# Substitutions in a nanobody against a Barnesiella pentapeptide repeat protein

The binder covers a surface made mostly of loops on a pentapeptide repeat-containing protein from Barnesiella, where charged side chains lie among aromatic and aliphatic ones. All structures and binding outcomes here are computed, not measured: each substitution is judged from a model of the complex.

Target sequence, possibly one domain of the protein: MKEDLKYKGVDFSDIESDREFYGCTFEECSFARVKLTNVLFSRCEFIRCDFSLCKIYGVSFQDVRFVGCKMLGVDFTGCKGLLSSFDFEKCLLQFSSFIGMKLKSCNFIDCNLEEADFTECNLAEANFDRAVLNRTVFFHTNLEQADFSTAIGYEIDPRHNSLRKA

Starting nanobody: QVQLVESGGGLVQPGGSLRLSCAASGFTVSDAYMNWYRQVPGQGLEWVTSIDDDGDTYYADSVKGRFTVSRDNPKSTVSLQMNSLKPEDTGVYYCMALILGSKMSRHWGQGTQVTVSS

Folding the sequences together gives this model.
């Protein structure tokens, strides 16, 4: 168990399975292509970290913030059943997947979500301020009251999505 | 042209077994994350299992110990062996590929029906 630690510039390529982090800050760290088996992050913040192609199957993210992170191809659908308690700001999330997740009120501020997959998500009240949504998949997605006012590139079929007050 | 074709679904009694196959063309399967999802009646689309480009395998808690994913690179196939099947496993099973490289792409198969019923 690691509590209230600050990591800067660390390569986590050899992180142990079942590791727990509470209240930790990760700045300019690399998790690229790392296999994070059953790791827990609670109340953690990731600033300018690289998670591209990170394998997060069985990982828990609880009350986590990602700021300026590169997260290409990350599949969040394999995580343990997270309640929507993480947020993204200025992240590169191309080809990420959130299929079936509960992300109510989740922030995707200034994020690149090109080709991200939100099939069957609950994104009610989600904030897509300045998000890039080219070819982002919304299929059977709850987007009620979601904010797209400054987002670009989206195509959302109302026959397959809930868009009330969006 | 990338194509994924699932096969092997059918009707089986509880406790039985089925083996699903996903035939892939247009890419090298070891250059992709290969995934199985299922659409369960009255529930959403849910992740079942994955095999990554390194050949490591990952399973949802609901199927661990009963399902085994494997990959046959020469035959360009990914298989899902499903044992000790339960009525809760009923659904349409989809193969999905996230193809890695300088330009990533995501592709879905058309699905194969699995029905577990007495």
């Amino acid at each position: 168990m690691k509590e209230d630690l600050k990591y800067k510039g660390v390569d986590f390529s050899d992180i142990e399975s079942d590791r727990e982090f509470y209240g930790c800050t990760f700045e300019e760290c690399s998790f690229a292509r790392v296999k994070l088996t059953n790791v827990l992050f609670s109340r953690c913040e990731f600033i300018r970290c690289d998670f591209s192609l990170c394998k997060i199957y069985g990982v828990s993210f609880q009350d986590v913030r990602f700021v300026g992170c590169k997260m290409l191809g990350v599949d969040f659908t394999g995580c343990k059943g997270l309640l929507s308690s993480f947020d993204f700001e200025k992240c590169l999330l191309q080809f990420s997947s959130f299929i079936g997740m509960k992300l109510k009120s989740c922030n995707f501020i200034d994020c690149n979500l090109e080709e991200a997959d939100f099939t069957e998500c609950n994104l009610a009240e989600a904030n897509f301020d300045r998000a890039v949504l080219n070819r982002t998949v919304f299929f059977h997605t709850n987007l009620e009251q979601a904010d797209f006012s400054t987002a670009i590139g989206y195509e959302i079929d109302p026959r397959h999505n809930s868009l009330r007050k969006a | 042209q990338v194509q994924l074709v699932e096969s092997g679904g059918g009707l089986v009694q509880p406790g039985g077994s089925l083996r699903l196959s996903c035939a892939a063309s247009g890419f090298t399967v070891s250059d992709a994350y290969m995934n199985w999802y299922r659409q369960v009646p009255g529930q959403g689309l849910e992740w079942v299992t994955s095999i990554d480009d390194d050949g490591d395998t990952y399973y949802a808690d609901s199927v661990k110990g009963r399902f085994t994913v494997s990959r046959d690179n020469p035959k360009s196939t990914v298989s899902l062996q499903m044992n000790s099947l339960k009525p809760e496993d009923t659904g349409v099973y989809y193969c999905m590929a996230l193809i890695l490289g300088s330009k990533m792409s995501r592709h879905w198969g058309q699905g194969t029906q699995v029905t577990v019923s007495s």

Residues are numbered sequentially along each chain, not by an antibody scheme. In the starting model, the binder's CDR2 faces the target's Arg33, Lys35, Lys55 and Tyr57, CDR3 lies over Leu53 and Phe95, and framework residues cover Ile99. Substitutions are always in the binder, and each trial is compared with the parent sequence, the best design up to that point.

## Trial 1: Tyr33→Arg and Leu100→Ile

Next to the parent sequence, the Tyr33→Arg, Leu100→Ile variant is predicted to bind better. In CDR1, Tyr33 packs against the target's Lys55 and hydrogen-bonds to the backbone of its Leu53, whereas arginine bonds to the backbone of the target's Gly73. In CDR3, isoleucine rests on the target's Leu53 just as leucine does. The contacts change more at position 33, but neither substitution can be credited alone. Both carry forward.

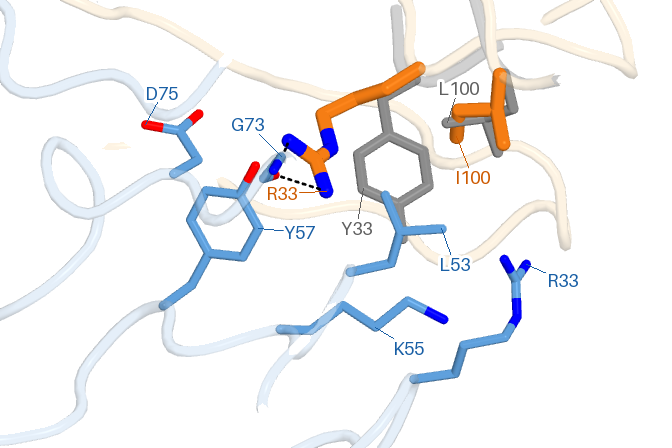
Tyr33→Arg and Leu100→Ile near the target's Leu53, Lys55 and Gly73, with old side chains gray, new ones orange and target residues blue. Dashes in these pictures mark polar contacts in a single prediction; the text follows the consensus of the predictions, so the two can differ.

## Trial 2: Met104→Asp

With Met104→Asp in place, predicted binding falls sharply. Met104 of CDR3 lies against the target's Leu53, Leu72, Gly73 and Phe95, and the aspartate variant cannot be placed reliably on the target. A short, charged side chain probably suits this nonpolar patch poorly, since it must shed water without gaining a partner. Met104 stays.

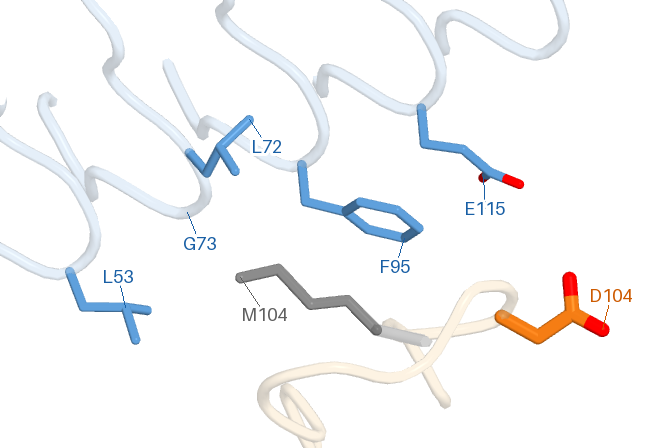
Met104→Asp laid onto the parent's pose, beside the target's Leu53, Leu72, Gly73 and Phe95.

## Trial 3: Asp53→Glu and Ser105→Asn

Should Asp53→Glu and Ser105→Asn be made together, recognition of the target is expected to deteriorate greatly. In the parent, Asp53 of CDR2 forms a salt bridge with the target's Arg33, and Ser105 of CDR3 only grazes the target's Phe95. Both replacements are polar and a little larger, yet the model finds no dependable binding position. Either could be responsible, and neither is kept.

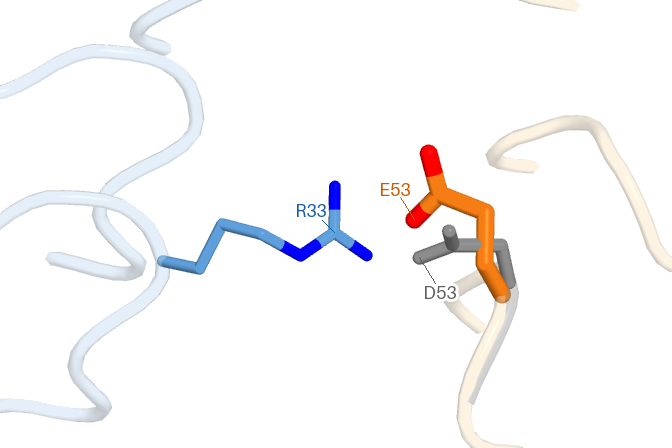
Asp53→Glu laid onto the parent's pose, beside the target's Arg33.

## Trial 4: Tyr58→Phe

For Tyr58→Phe, the prediction is improved binding relative to the parent sequence. Both rings pack against the target's Lys35, Lys55 and Tyr57 from this CDR2 position, so the contacts alone do not explain the gain. Possibly the hydroxyl is costly to accommodate among the lysine stems and the neighboring ring. Phe58 carries forward.

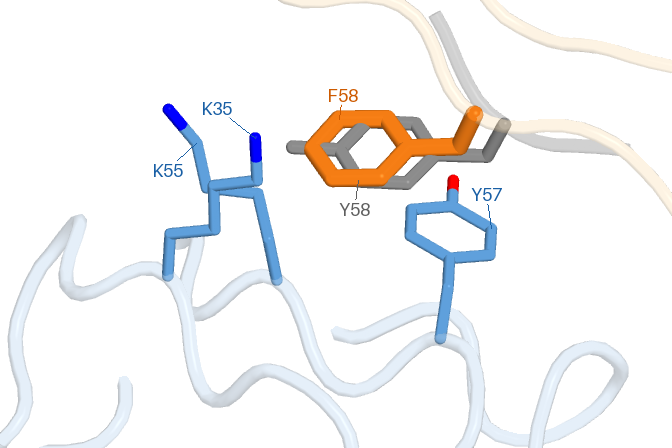
Tyr58→Phe beside the target's Lys35, Lys55 and Tyr57.

## Trial 5: Met104→Asp

Next to the parent sequence, which now carries Phe58, the Met104→Asp variant is predicted to bind far worse. Methionine still covers the target's Leu53, Leu72, Gly73 and Phe95, and aspartate again leaves the complex uncertain. The gain in CDR2 does not appear to make up for a charge on this patch. Met104 remains.

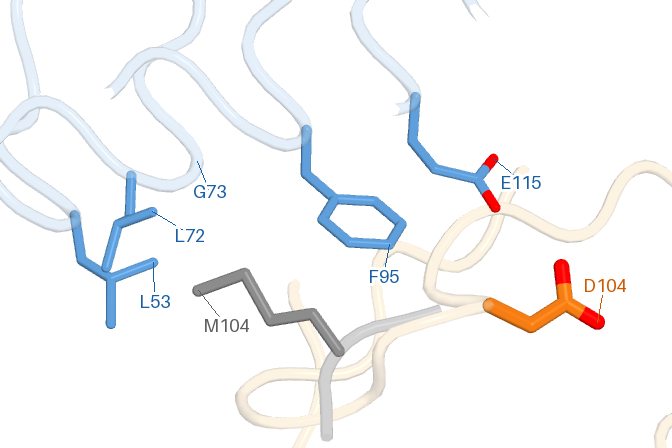
Met104→Asp laid onto the parent's pose, with the target's Leu53, Leu72, Gly73 and Phe95.

## Trial 6: Arg33→Leu

With Arg33→Leu in place, predicted binding falls. Leucine cannot make the arginine's hydrogen bond to the backbone of the target's Gly73, and only brushes its Tyr57. The binder's Asp54 also loses a salt bridge with the target's Lys55, and Met104 loses contact with Gly73. A long hydrogen-bond donor may therefore help seat the neighboring loops. The binder keeps Arg33.

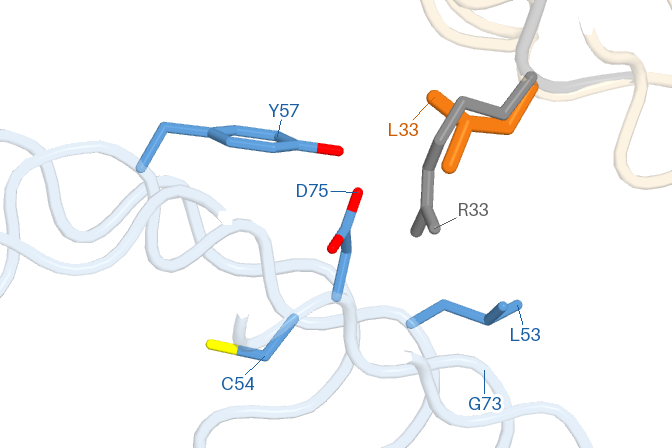
Arg33→Leu near the target's Leu53, Tyr57, Gly73 and Asp75.

## Trial 7: Ile100→Leu and Met104→Pro

Should Ile100→Leu and Met104→Pro be made, recognition is expected to deteriorate severely. Both parent residues touch the target's Leu53, with methionine also spanning Leu72, Gly73 and Phe95; the variant's placement is too uncertain to assign contacts. Proline is the likelier cause, being short and restrictive to the backbone, while leucine is compatible with the starting complex. The trial does not separate them, and both are dropped.

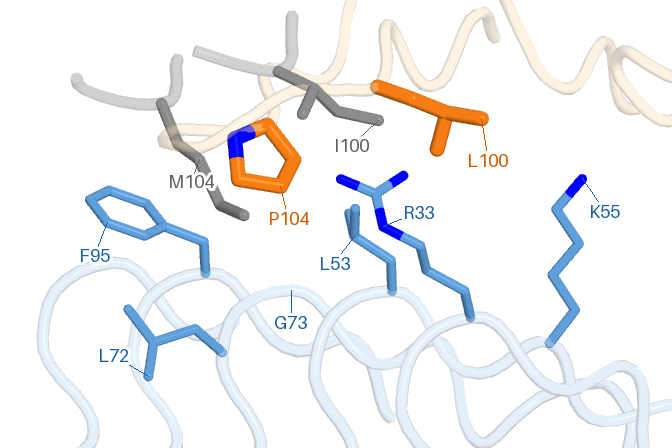
Ile100→Leu and Met104→Pro near the target's Leu53, Leu72, Gly73 and Phe95.

## Trial 8: Met104→Pro and Arg106→Leu

For Met104→Pro with Arg106→Leu, the prediction is greatly weakened binding. In the parent, Met104 covers the nonpolar patch and Arg106, also in CDR3, hydrogen-bonds to the backbone of the target's Phe95, Ser96 and Glu115. Proline lacks the reach of the first and leucine the donors of the second, so either could explain why no reliable complex emerges. The parent is unchanged.

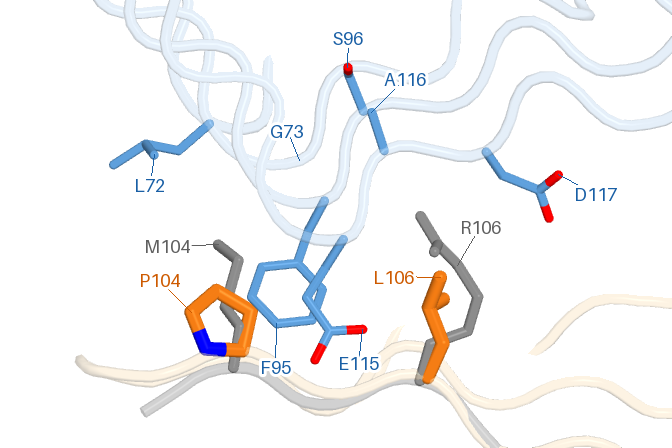
Met104→Pro and Arg106→Leu laid onto the parent's pose, near the target's Leu72, Phe95, Ser96 and Glu115.

## Trial 9: Asp54→Glu

Next to the parent sequence, the Asp54→Glu variant is predicted to bind better. Asp54 of CDR2 pairs only with the target's Lys55. Glutamate keeps that salt bridge, adds one with the target's Arg33 and packs against that arginine too. The extra methylene seems to bring both positive charges within reach, outweighing the loss of the binder's Ser50 hydrogen bond to the target's Tyr57 and of Asp52's packing on Lys55. Glu54 carries forward.

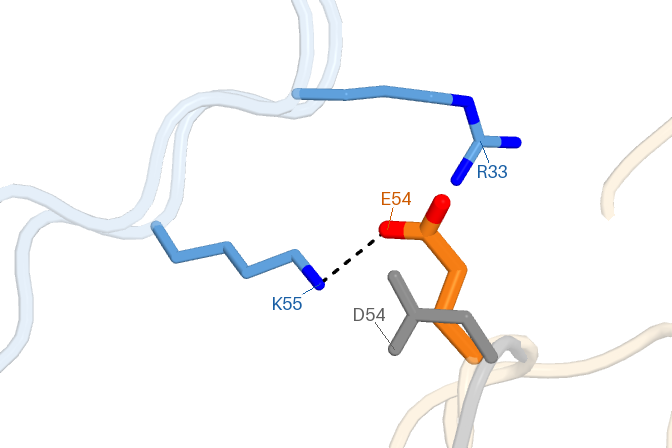
Asp54→Glu beside the target's Arg33 and Lys55.

## Trial 10: Arg33→His

With Arg33→His in place, predicted binding falls steeply. The backbone bond to the target's Gly73 disappears, and histidine, probably too short to reach it, makes no consistent contact. The Ser50 and Asp52 contacts lost in trial 9 return, but the binder's Glu54 stops packing on the target's Arg33 and Asp56 loses its salt bridge with the target's Lys55. Arginine stays.

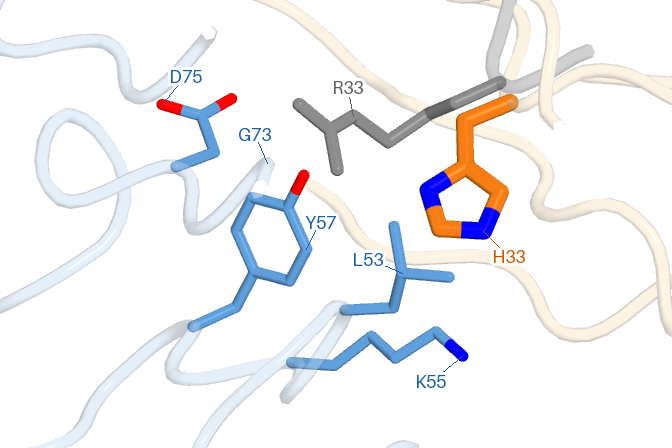
Arg33→His near the target's Lys55, Tyr57, Gly73 and Asp75.

## Trial 11: Phe58→Leu

Should Phe58→Leu be made, recognition is expected to deteriorate markedly. Leucine still meets the target's Tyr57 but no longer covers Lys35 or Lys55. The binder's Trp47 also comes away from the target's Thr77, and Glu54 stops packing on the target's Arg33. Hydrophobicity alone appears insufficient here, as the lysines may need a flat ring to lie against. Phe58 is retained.

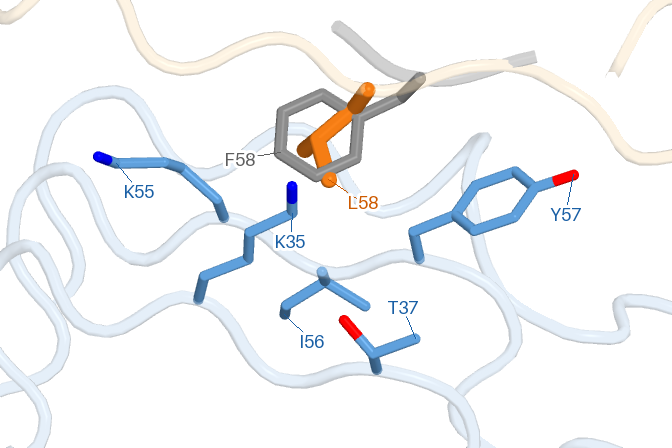
Phe58→Leu beside the target's Lys35, Lys55 and Tyr57.

## Trial 12: Arg33→Tyr and Glu54→Asp

For Arg33→Tyr with Glu54→Asp, both returns to starting residues, the prediction is much weaker binding. Tyrosine gives up the bond to the target's Gly73 but packs and hydrogen-bonds with its Leu53 and Lys55. Aspartate pairs with the target's Arg33 and no longer with Lys55.

Elsewhere, the binder's Tyr37 gains a hydrogen bond to the target's Asp75, among other new contacts, while Asp56 loses Lys55, Met104 loses Gly73 and Trp47 loses Thr77. New contacts evidently need not mean a better design. The decline cannot be divided between the substitutions, and neither is kept.

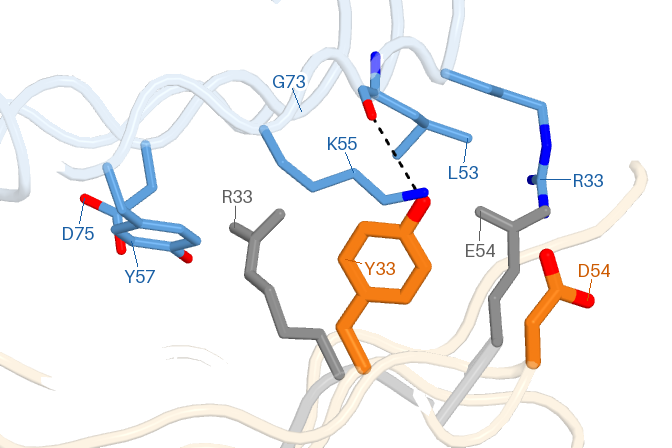
Arg33→Tyr and Glu54→Asp near the target's Arg33, Leu53, Lys55 and Gly73.

## Trial 13: Phe58→Tyr and Ile100→Leu

Next to the parent sequence, the Phe58→Tyr, Ile100→Leu variant is predicted to bind worse. Position 58 still packs against the target's Lys35, Lys55 and Tyr57, and position 100 against its Leu53. Nearby, however, Glu54 loses its packing on the target's Arg33 and Asp56 its salt bridge with Lys55. This agrees with the preference for phenylalanine in trial 4, though leucine may contribute. Both are discarded.

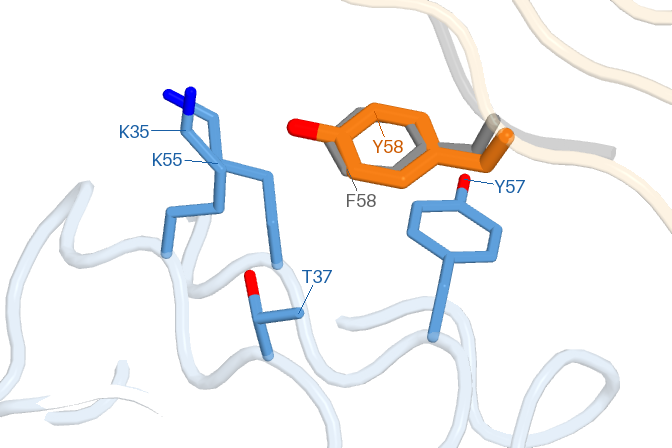
Phe58→Tyr beside the target's Lys35, Lys55 and Tyr57.

## Trial 14: Asp56→Leu

With Asp56→Leu in place, predicted binding drops a long way. Asp56 of CDR2 forms a salt bridge with the target's Lys55, and the leucine variant settles into no trustworthy arrangement. Replacing the carboxylate with a hydrocarbon probably spoils the charge match to this basic region. Asp56 stays.

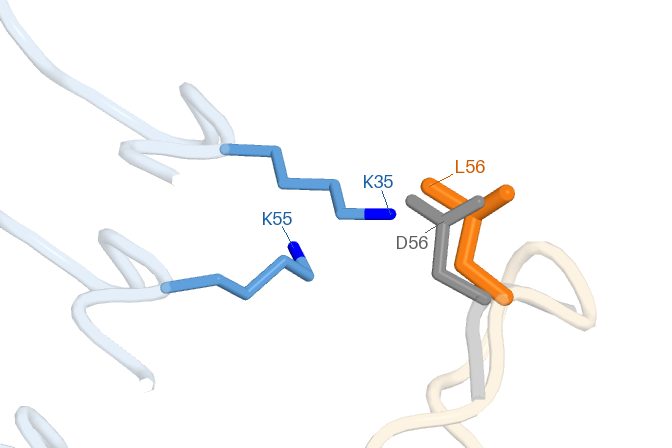
Asp56→Leu beside the target's Lys35 and Lys55.

## Trial 15: Ser105→Trp

Should Ser105→Trp be made, recognition is expected to deteriorate substantially. Serine just skims the target's Phe95, and tryptophan finds no lasting contact at all. The adjacent Arg106 loses its bond to the backbone of the target's Ser96, and Glu54 its packing on the target's Arg33. The bulky ring may disturb CDR3 while offering nothing in return. Ser105 remains.

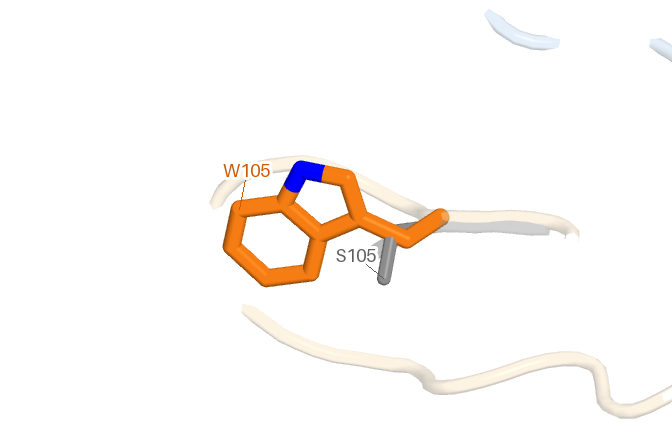
Ser105→Trp with the old binder laid onto the new pose, where no target residue is close enough to be drawn.

## Trial 16: Arg106→Met

For Arg106→Met, the prediction is severely weakened binding. The hydrogen bonds to the backbone of the target's Phe95, Ser96 and Glu115 give way to glancing contact with Phe95 and Asp117. The binder's Leu45 gains packing on the target's Glu120, but Trp47 loses Thr77 and Met104 loses Gly73. Methionine is also long and flexible, so the guanidinium donors are probably what matters. Arg106 is kept.

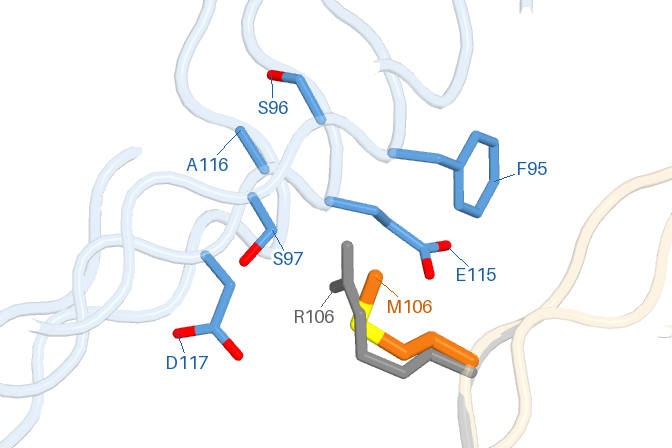
Arg106→Met near the target's Phe95, Ser96, Glu115 and Asp117.

## Trial 17: Asp53→Arg

Next to the parent sequence, the Asp53→Arg variant is predicted to bind far worse. A salt bridge with the target's Arg33 becomes a close approach of two positive charges, and the binder's Glu54 loses both its salt bridge and its packing with the same residue. Repulsion probably disrupts this whole cluster. Asp53 stays.

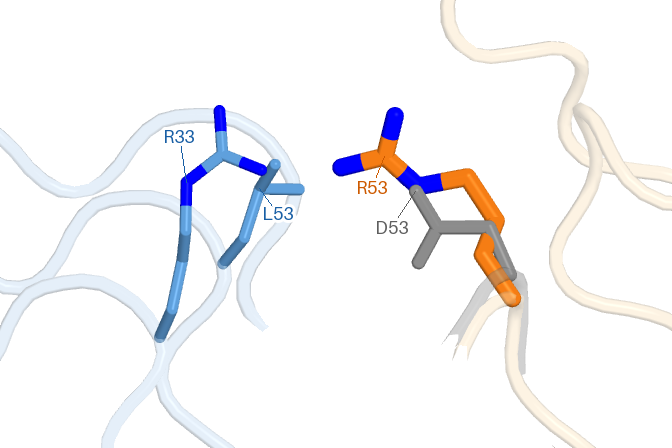
Asp53→Arg near the target's Arg33 and Leu53.

## Trial 18: Phe58→Trp

With Phe58→Trp in place, predicted binding falls heavily. Tryptophan covers the same target residues, Lys35, Lys55 and Tyr57. The binder's Ser50 regains its bond to Tyr57 and Arg106 packs on Phe95, but Glu54 stops packing on the target's Arg33 and Asp56 loses its salt bridge with Lys55. Tyrosine at this position accompanies the same losses in trial 13, suggesting that side chains larger than phenylalanine unsettle the nearby acids. Phe58 remains.

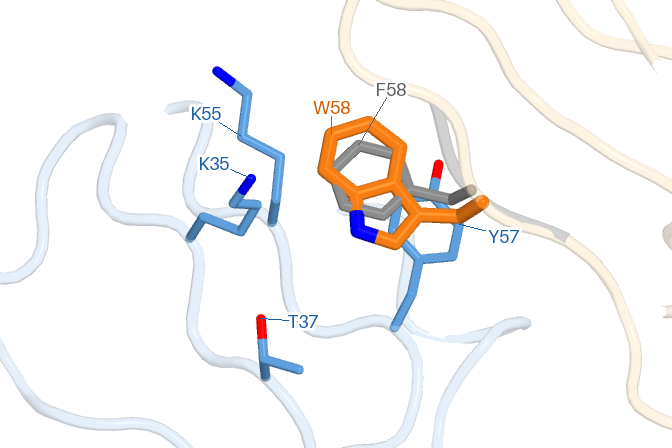
Phe58→Trp beside the target's Lys35, Lys55 and Tyr57.

## The final design

The best design is that of trial 9, carrying Tyr33→Arg, Asp54→Glu, Tyr58→Phe and Leu100→Ile. Its interface is modelled with confidence, and it is predicted to bind far better than the starting nanobody.

Final sequence: QVQLVESGGGLVQPGGSLRLSCAASGFTVSDARMNWYRQVPGQGLEWVTSIDDEGDTFYADSVKGRFTVSRDNPKSTVSLQMNSLKPEDTGVYYCMALIIGSKMSRHWGQGTQVTVSS

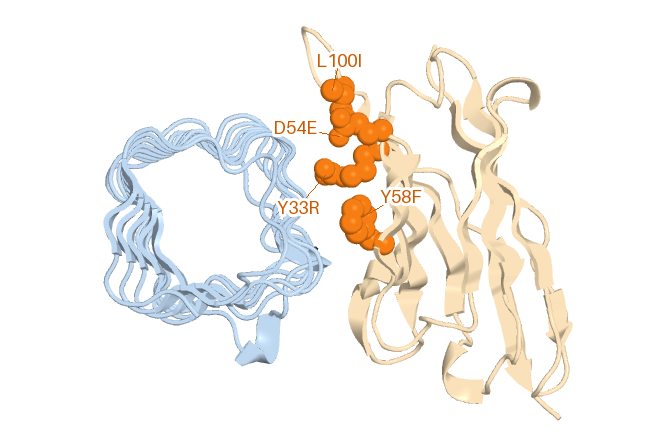
The final complex, with the target pale blue, the binder pale orange and side chains that differ from the start as orange spheres.

## What this target wants from a binder

The predictions favor an acidic CDR2 facing the target's Arg33 and Lys55: aspartate at binder positions 53 and 56, and glutamate at 54 to reach both charges. Beside them, phenylalanine at 58 suits the target's Lys35, Lys55 and Tyr57 better than leucine, tyrosine or tryptophan.

They also favor arginine at binder positions 33 and 106, donating hydrogen bonds to the target's backbone at Gly73 and at Phe95, Ser96 and Glu115, respectively. The nonpolar patch around the target's Leu53 and Phe95 is best served by Met104, with Ile100 alongside, although isoleucine's advantage over leucine is never isolated. The binder's Tyr37, Leu45, Trp47, Asp52, Leu98 and Trp108 also contact the target but are untested.

On these predictions, a design should avoid aspartate and probably proline at 104, bulk at 105, a positive charge at 53, a nonpolar replacement for the acid at 56, and the loss of either arginine.